The target is a YCII-related domain-containing protein.

Target sequence: MAKYLLLKHYRRATGPEPTEVGRIPMDQWTPEEVTAHIAFMNQVADDLRERGEFVDGQALSPDGSFVRSDGPGRPPVTDGPFAETKDLIAGWMIIDVDSQERAYEAAAYLSSAPGKGGEPINEWLEVRPFLEHPPTVTD

Starting nanobody, with both chains numbered sequentially: EVQLVESGGGLVQTGDSLRLSCAASGSTASKYVIAWFRQAPGKQRELVARVFPNGFASYADFAKVRFTISRDTAKQTVYLQMSSLRPEDTAVYYCAVLRFGEYYWGQGTQVTVSS

Predicted structure:
């Protein structure tokens, strides 16, 4: 078993072009279409839970900030809002599966969520494996 | 596990209406996309309509005017109401559930529309 992070984006500055259905932003969908999309994502999560493959997942607000340290004892430095030219993550899901092939099948399933008119979006999802043996801060 | 049992097929005449039923029993069937497909002789199965867990329905272009898919959650049944039937609607109609990115079909019910 290995863990993978699946990422949906509100927008990406790089990577493959959006699909035709994926070019129609969610704010142009009806409330019923939005609810169908959410219900489908829950269906995907439930299927993955049944096989012990679901770890966690959440949708993210388009709001946010960049934060850095300004040195010991100083207030954090912040910057925002996010520029339109940068990637903006919309949500994430962590899965735990037997193989990369299985991870890609799960991602393709999630990708097929309905958009405008109930049509499968078939959106590009970013799939990132977790480090199998993450480094320890002991050396 | 979701089990699918189709019923309501038969021989009808052009212009008739027919309602197909799909009993979708088992765990949480109401949480999944349920669809109707059809397969005419010598052709591949084609989507007719889908109903999402929230009740939203989408249709193939040929079905948008004449067919209605609906879900009765209390009875765990999905219906396909077909009206103004034509000979080209002759096919085996399959109920299917979408699980893990794949459709799992029932045994099918024959619909034959005569002139």
């Amino acid at each position: 078993m290995a863990k993978y992070l699946l990422l949906k984006h509100y927008r990406r500055a790089t990577g493959p072009e959006p699909t035709e259905v994926g070019r129609i932003p969610m704010d142009q969908w009806t409330p019923e279409e939005v609810t169908a999309h959410i219900a489908f994502m829950n269906q995907v999560a439930d299927d993955l839970r049944e096989r012990g493959e679901f770890v966690d997942g959440q949708a993210l607000s388009p709001d946010g900030s960049f934060v850095r340290s300004d040195g010991p004892g100083r207030p954090p430095v912040t910057d925002g809002p996010f520029a339109e030219t940068k990637d903006l993550i919309a949500g994430w899901m962590i899965i735990d599966v037997d193989s990369q092939e299985r991870a890609y099948e799960a991602a393709a399933y999630l990708s097929s969520a309905p958009g405008k008119g109930g049509e499968p979006i078939n959106e590009w999802l970013e799939v990132r494996p977790f480090l199998e043996h993450p480094p320890t801060v002991t050396d | 596990e979701v089990q699918l049992v189709e019923s309501g097929g038969g021989l009808v005449q052009t212009g008739d209406s027919l309602r197909l039923s799909c009993a979708a029993s088992g765990s949480t069937a109401s949480k999944y996309v349920i669809a109707w497909f059809r397969q005419a002789p010598g052709k591949q199965r084609e989507l007719v309509a889908r109903v999402f867990p929230n009740g939203f329905a989408s249709y193939a272009d040929f079905a948008k005017v004449r067919f209605t898919i609906s879900r009765d959650t209390a009875k765990q049944t999905v219906y396909l109401q077909m009206s103004s039937l034509r000979p080209e609607d002759t096919a085996v109609y399959y109920c299917a559930v979408l699980r893990f990115g794949e459709y799992y079909w029932g045994q099918g019910t024959q619909v034959t529309v005569s002139s």

Every structure and every gain or loss in binding that we discuss is a computed prediction, with no measurement behind it.

## Mutant 1

We begin with V33F/I34V/F52L/R99K, which is far inferior to the starting design by the score. In that first template, the binder's Val33 rests against target Phe40, its Phe52 covers target Ala36, Pro114 and Gly118, and its Arg99 forms salt bridges with target Asp47 and Glu50. Position 34 makes no lasting contact. The mutant cannot be placed reliably, so we cannot say which change does the damage.

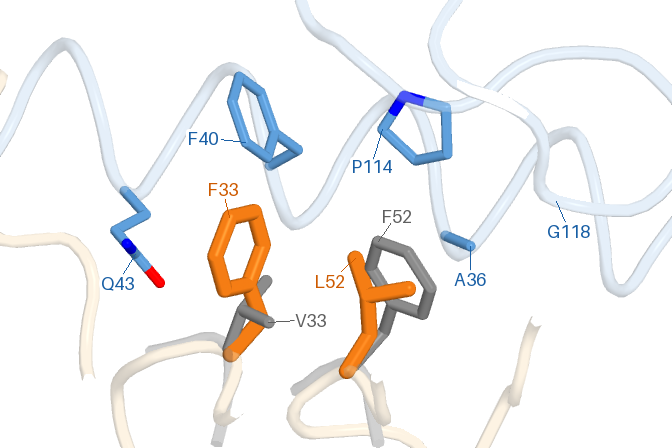
F52L and V33F beside target Ala36, Phe40, Gln43, Pro114 and Gly118, with old side chains gray, new ones orange and target residues blue. These views use one predicted model apiece and draw its polar contacts as dashes; the text goes by what most predictions agree on, which may be fewer bonds.

## Mutant 2

V33D/F52M/F56L/L98S also scores far below the template. Its binding mode is uncertain, but we know what it gives up: two aromatic rings in CDR2, and the binder's Val33 and Leu98, which both lean on target Phe40. Putting charged and polar groups against that ring is plausibly costly.

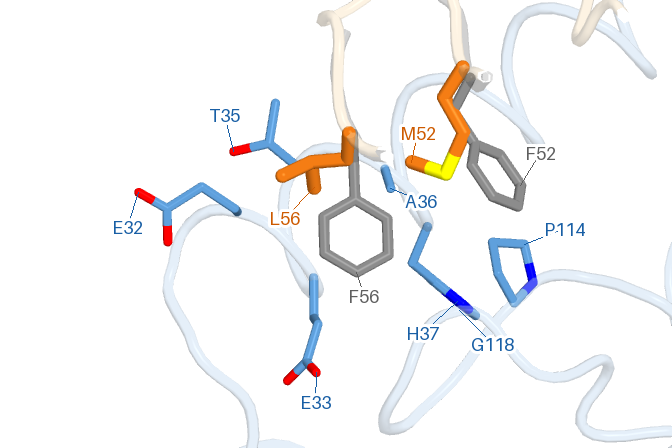
F56L and F52M, laid onto the template's pose, near target Glu32, Glu33, Ala36, Pro114 and Gly118.

## Mutant 3

With I34M/F100L/G101N, the score is about level, and the template stays. In CDR3, Leu100 keeps the contacts phenylalanine had with target Asp47 and Arg51 and adds a backbone hydrogen bond to target Tyr109. The binder's Asn101 lies against that tyrosine, which glycine only grazed. Its Tyr32 gains a hydrogen bond to target Glu50, while Met34 stays out of the interface. Extra contacts, then, need not improve predicted binding.

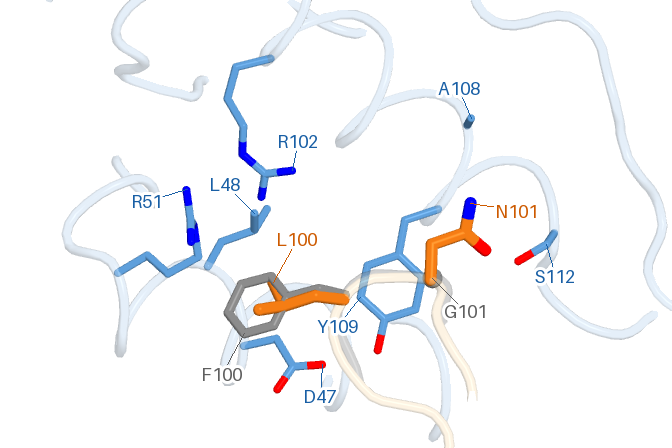
F100L and G101N among target Asp47, Arg51 and Tyr109.

## Mutant 4

Next is P53V/F56I/L98F/R99M, inferior by a wide margin. The template's Pro53 sits on target Ala39, its Phe56 spans a target helix and the Gly117–Gly118 stretch, and its Leu98 fits against target Phe40 and Tyr109. The mutant reshapes all three and removes the charge at binder position 99. No dependable complex emerges to separate these effects.

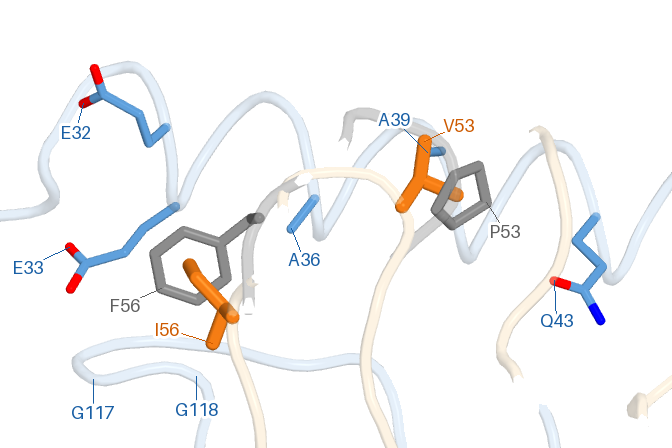
F56I and P53V near target Glu32, Glu33, Ala36, Ala39, Gly117 and Gly118.

## Mutant 5

Y32K/S58A/G101N is superior by the score and becomes the template. In CDR1, Tyr32 offered target Asp47 a hydrogen bond. Lys32 keeps the contact with target Gln43 and forms salt bridges with both Asp47 and Glu50, although the binder's Arg99 lets go of Asp47. The binder's Ala58 settles against target Gly118, which serine only brushed, and its Asn101 again meets target Tyr109. A positive charge suits this acidic helix, but the credit belongs to the three changes together.

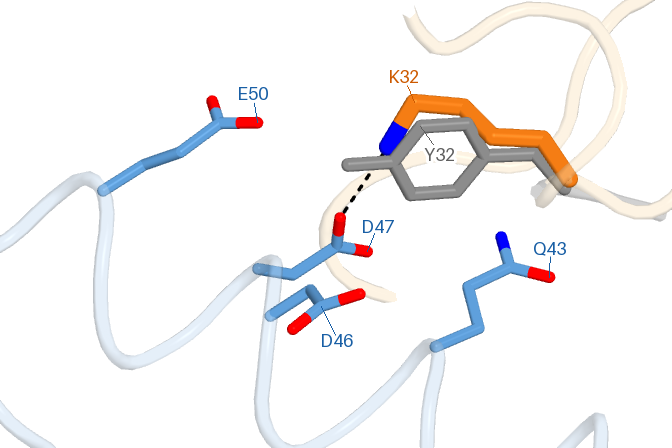
Y32K facing target Gln43, Asp46, Asp47 and Glu50.

## Mutant 6

F56Y alone leaves the score essentially unchanged. The binder's ring still covers target Glu32, Glu33, Ala36, Gly117 and Gly118, and the new hydroxyl bonds to Glu33. Perhaps that bond only repays the cost of displacing water. We keep Phe56.

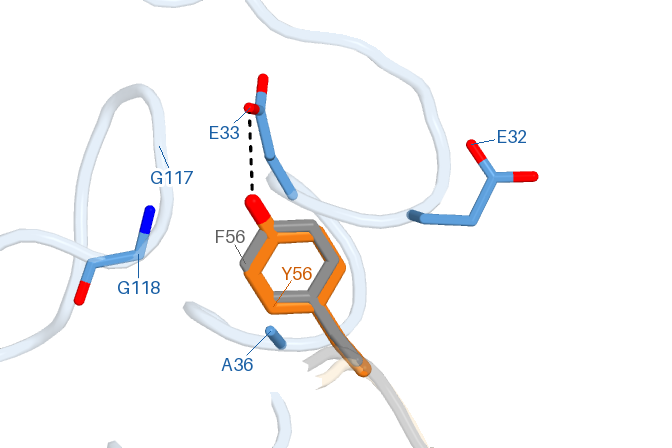
F56Y against target Glu32, Glu33, Ala36, Gly117 and Gly118.

## Mutant 7

The score puts F52M/F56W/R99L/N101L far below the template. In CDR2, one ring is lost and another enlarged. In CDR3, leucines replace the arginine paired with target Glu50 and the asparagine beside target Tyr109. With the mutant's position unresolved, no single cause stands out.

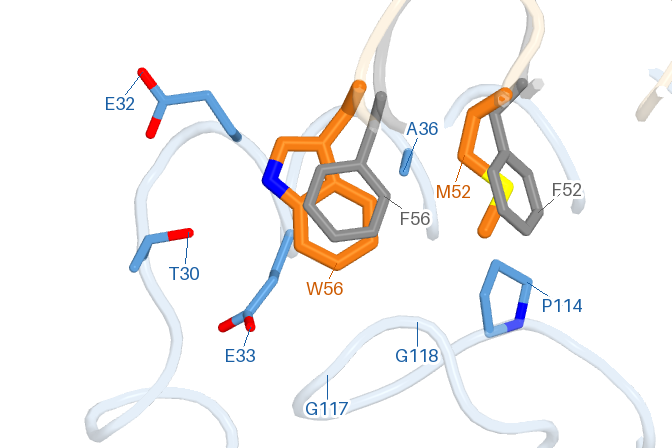
F56W and F52M near target Glu32, Glu33, Ala36, Pro114, Gly117 and Gly118.

## Mutant 8

F52L by itself is inferior to the template. The binder's Phe52 now reaches target Ala36, Phe40 and Pro114, whereas leucine keeps only Ala36 and Pro114. Nearby, the binder's Asn54 loses its hydrogen bond to the backbone of target Glu32. A smaller, branched side chain seems unable to fill this site as a ring does.

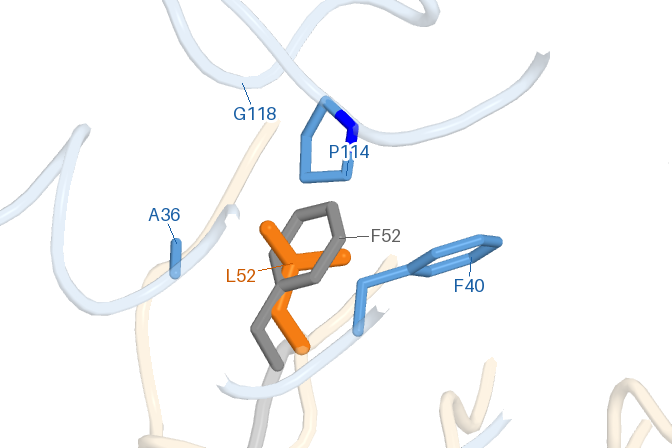
F52L beside target Ala36, Phe40, Pro114 and Gly118.

## Mutant 9

Another single change, V33M, is inferior by the score. The binder's backbone hydrogen bond to target Gln43 survives, but the side chain's contact with target Phe40 disappears. Methionine is longer and still hydrophobic, so valine's compact shape is probably what matters.

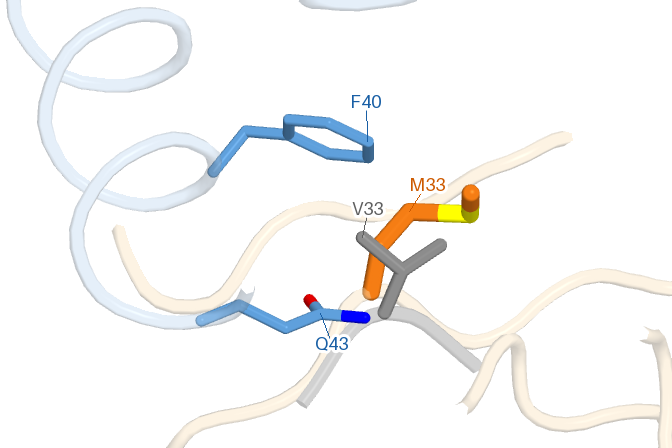
V33M next to target Phe40 and Gln43.

## Mutant 10

R50K/N54Y/R99N/F100Y proves greatly inferior. In the template, the binder's Arg50 and Asn54 bond to the target backbone at Gly118 and Glu32, its Arg99 pairs with target Glu50, and its Phe100 lies along target Asp47 and Arg51. Disturbing three polar anchors at once may be too much, though the model is too uncertain to tell us.

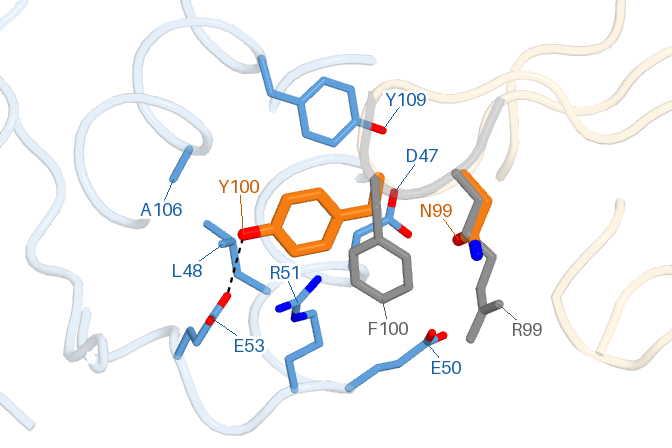
F100Y and R99N near target Asp47, Glu50, Arg51 and Tyr109.

## Mutant 11

F52Y comes out superior by the score, and we carry it forward. The binder's Tyr52 keeps phenylalanine's contacts with target Ala36, Phe40 and Pro114. It also reaches target Gly118 and hydrogen-bonds to its backbone. Because this is a lone change, we can credit the hydroxyl, which probably helps tie the ring to the target's strand while preserving the hydrophobic fit that leucine weakened.

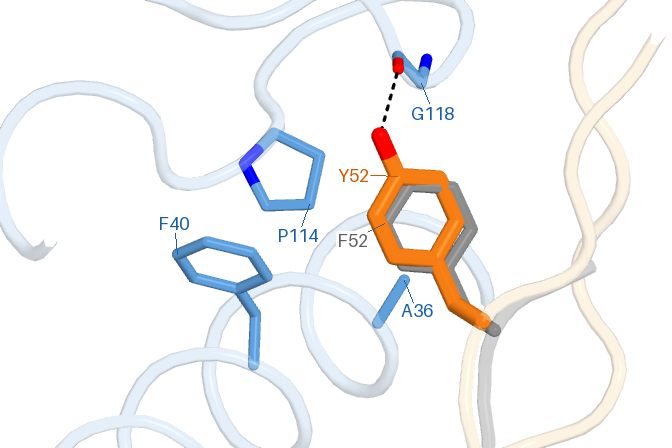
F52Y among target Ala36, Phe40, Pro114 and Gly118.

## Mutant 12

For V33R/Y52K/N101R, the score is far inferior, and no trustworthy complex forms. Long, positive side chains replace binder residues that touch target Phe40, Pro114 and Tyr109. The target has many acidic residues, but these particular spots are largely hydrophobic and probably accommodate charge poorly.

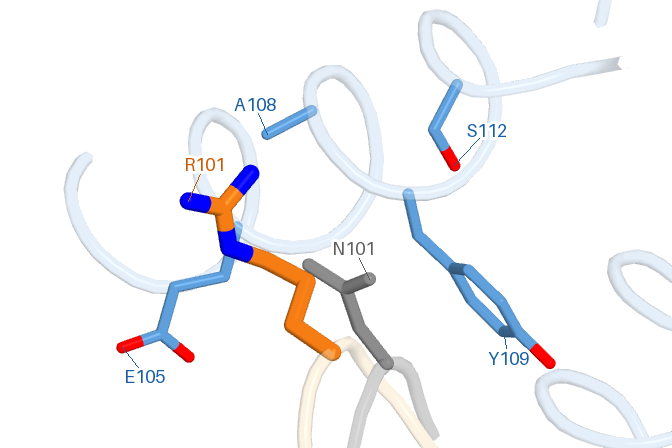
N101R, laid onto the template's pose, near target Glu105, Ala108, Tyr109 and Ser112.

## Mutant 13

K32R/V33L/Y52L/F100V falls far short of the template. It alters the lysine paired with target Asp47 and Glu50, both the valine and the tyrosine against target Phe40, and the ring beside target Arg51. Leucine at binder position 52 has already been inferior on its own and may contribute, but the mutant's contacts cannot be read with confidence.

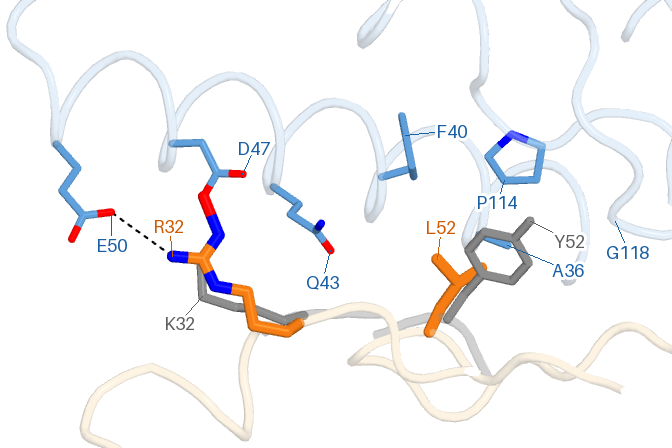
Y52L and K32R near target Ala36, Phe40, Gln43, Asp47, Glu50, Pro114 and Gly118.

## Mutant 14

Y52F/F56Y/F100L/N101G roughly ties with the template, which stays. The binder's position 52 loses its hold on target Gly118, Leu100 lacks phenylalanine's contact with target Glu50, and Gly101 hardly reaches target Tyr109. Meanwhile, its Tyr56 bonds to target Glu33. Since tyrosine at 52 helped on its own, something may be compensating here, but the contacts do not establish what.

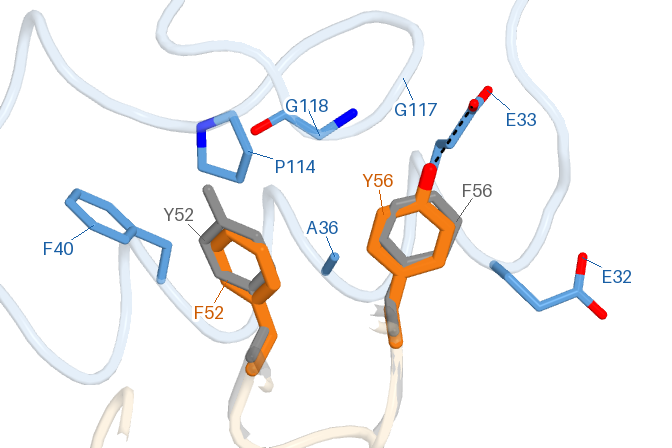
F56Y and Y52F beside target Glu32, Glu33, Ala36, Phe40, Pro114 and Gly118.

## Mutant 15

R50I, a single change in CDR2, is far inferior by the score. The template's Arg50 bonds to the backbone of target Gly118, forms a salt bridge with Glu119 and lies against Pro120. Isoleucine has neither the reach nor the polar groups to do all this, and the mutant finds no convincing binding mode. We infer that the arginine is a key anchor.

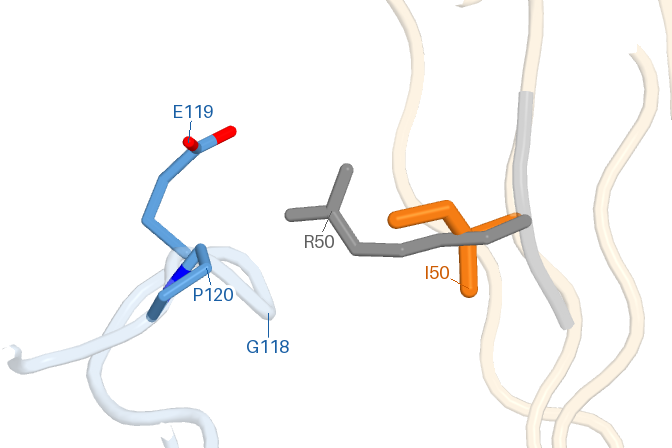
R50I, laid onto the template's pose, beside target Gly118, Glu119 and Pro120.

## Mutant 16

F56Y, now on the template carrying Tyr52, makes no appreciable difference to the score. As before, the ring keeps its contacts and adds a hydrogen bond to target Glu33. Either ring appears to serve, and the template stands.

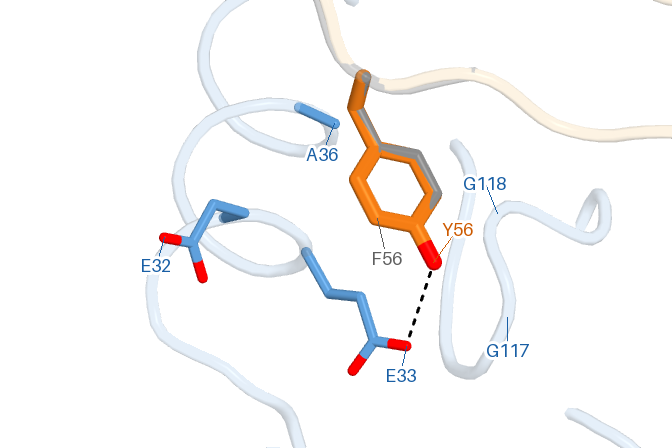
F56Y with target Glu32, Glu33, Ala36, Gly117 and Gly118.

## Mutant 17

F56Y/A57G/R99Y/F100L is superior by the score and takes over as the template. The binder's Tyr99 trades arginine's salt bridge with target Glu50 for a hydrogen bond and also rests against target Asp47. Its Leu100 stays on target Asp47 and Arg51 but leaves Glu50, and its Tyr56 bonds to target Glu33. Neither alanine nor glycine at 57 makes steady contact. F56Y was neutral alone and F100L appeared in two level mutants, so R99Y or A57G may matter, but neither is isolated.

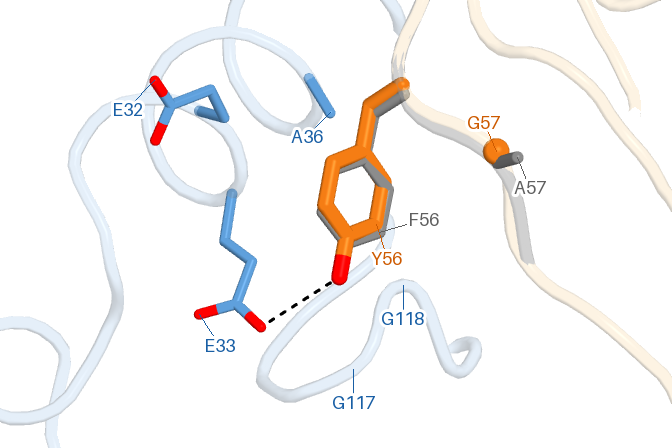
F56Y and A57G near target Glu32, Glu33, Ala36, Gly117 and Gly118.

## Mutant 18

K32R/A58S/L100V scores as far inferior. The template's Lys32 pairs with target Asp47, its Ala58 touches target Gly118, and its Leu100 lies along target Asp47 and Arg51. The replacements look mild, yet the complex can no longer be modelled reliably. Arg32 and Val100 also occurred together in mutant 13, which casts suspicion on them without telling them apart.

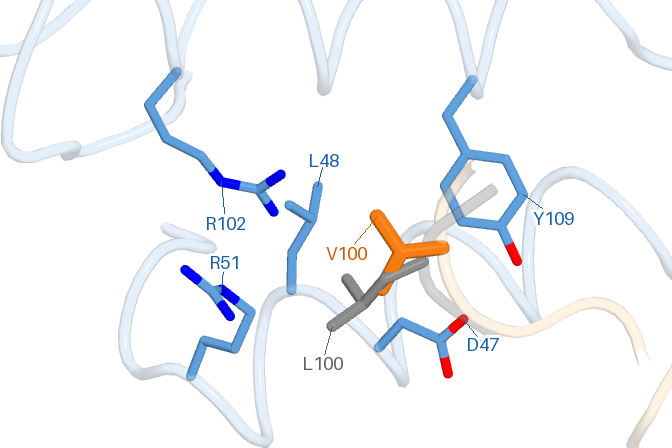
L100V near target Asp47, Leu48, Arg51 and Tyr109.

## What the target asks of a binder

The best design is mutant 17, carrying Y32K/F52Y/F56Y/A57G/S58A/R99Y/F100L/G101N. It is far superior to the start by the score, and its interface is predicted with confidence.

Final sequence: EVQLVESGGGLVQTGDSLRLSCAASGSTASKKVIAWFRQAPGKQRELVARVYPNGYGAYADFAKVRFTISRDTAKQTVYLQMSSLRPEDTAVYYCAVLYLNEYYWGQGTQVTVSS

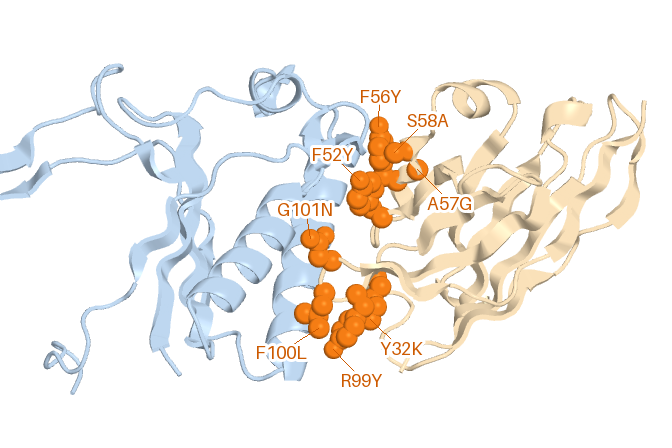
The whole final complex, with the target pale blue, the binder pale orange and the side chains that differ from the start as orange spheres.

The predictions favor a hydrophobic center around target Phe40, met by a compact Val33 and an aromatic ring at binder position 52. Tyrosine is the best ring tried there, bonding to the backbone of target Gly118. The binder's Arg50 anchors the same strand. These three positions have the clearest evidence, since single changes test them.

Around them, the favored design keeps Leu98 against target Phe40 and Tyr109, Pro53 on target Ala39, and Asn54 bonded to the backbone of target Glu32. Binder position 56 takes phenylalanine or tyrosine about equally well. Along the acidic helix at target Asp47 and Glu50, the predictions favor Lys32 with Tyr99, and accept leucine or phenylalanine at binder position 100. The binder's Ala58 and Asn101 add small contacts with target Gly118 and Tyr109. Apart from position 56, all of this rests on combined changes.

The predictions argue against isoleucine at binder position 50, leucine at 52 and methionine at 33. More tentatively, they disfavor charges facing target Phe40, the pairing of binder Arg32 with Val100, and replacing several central anchors at once.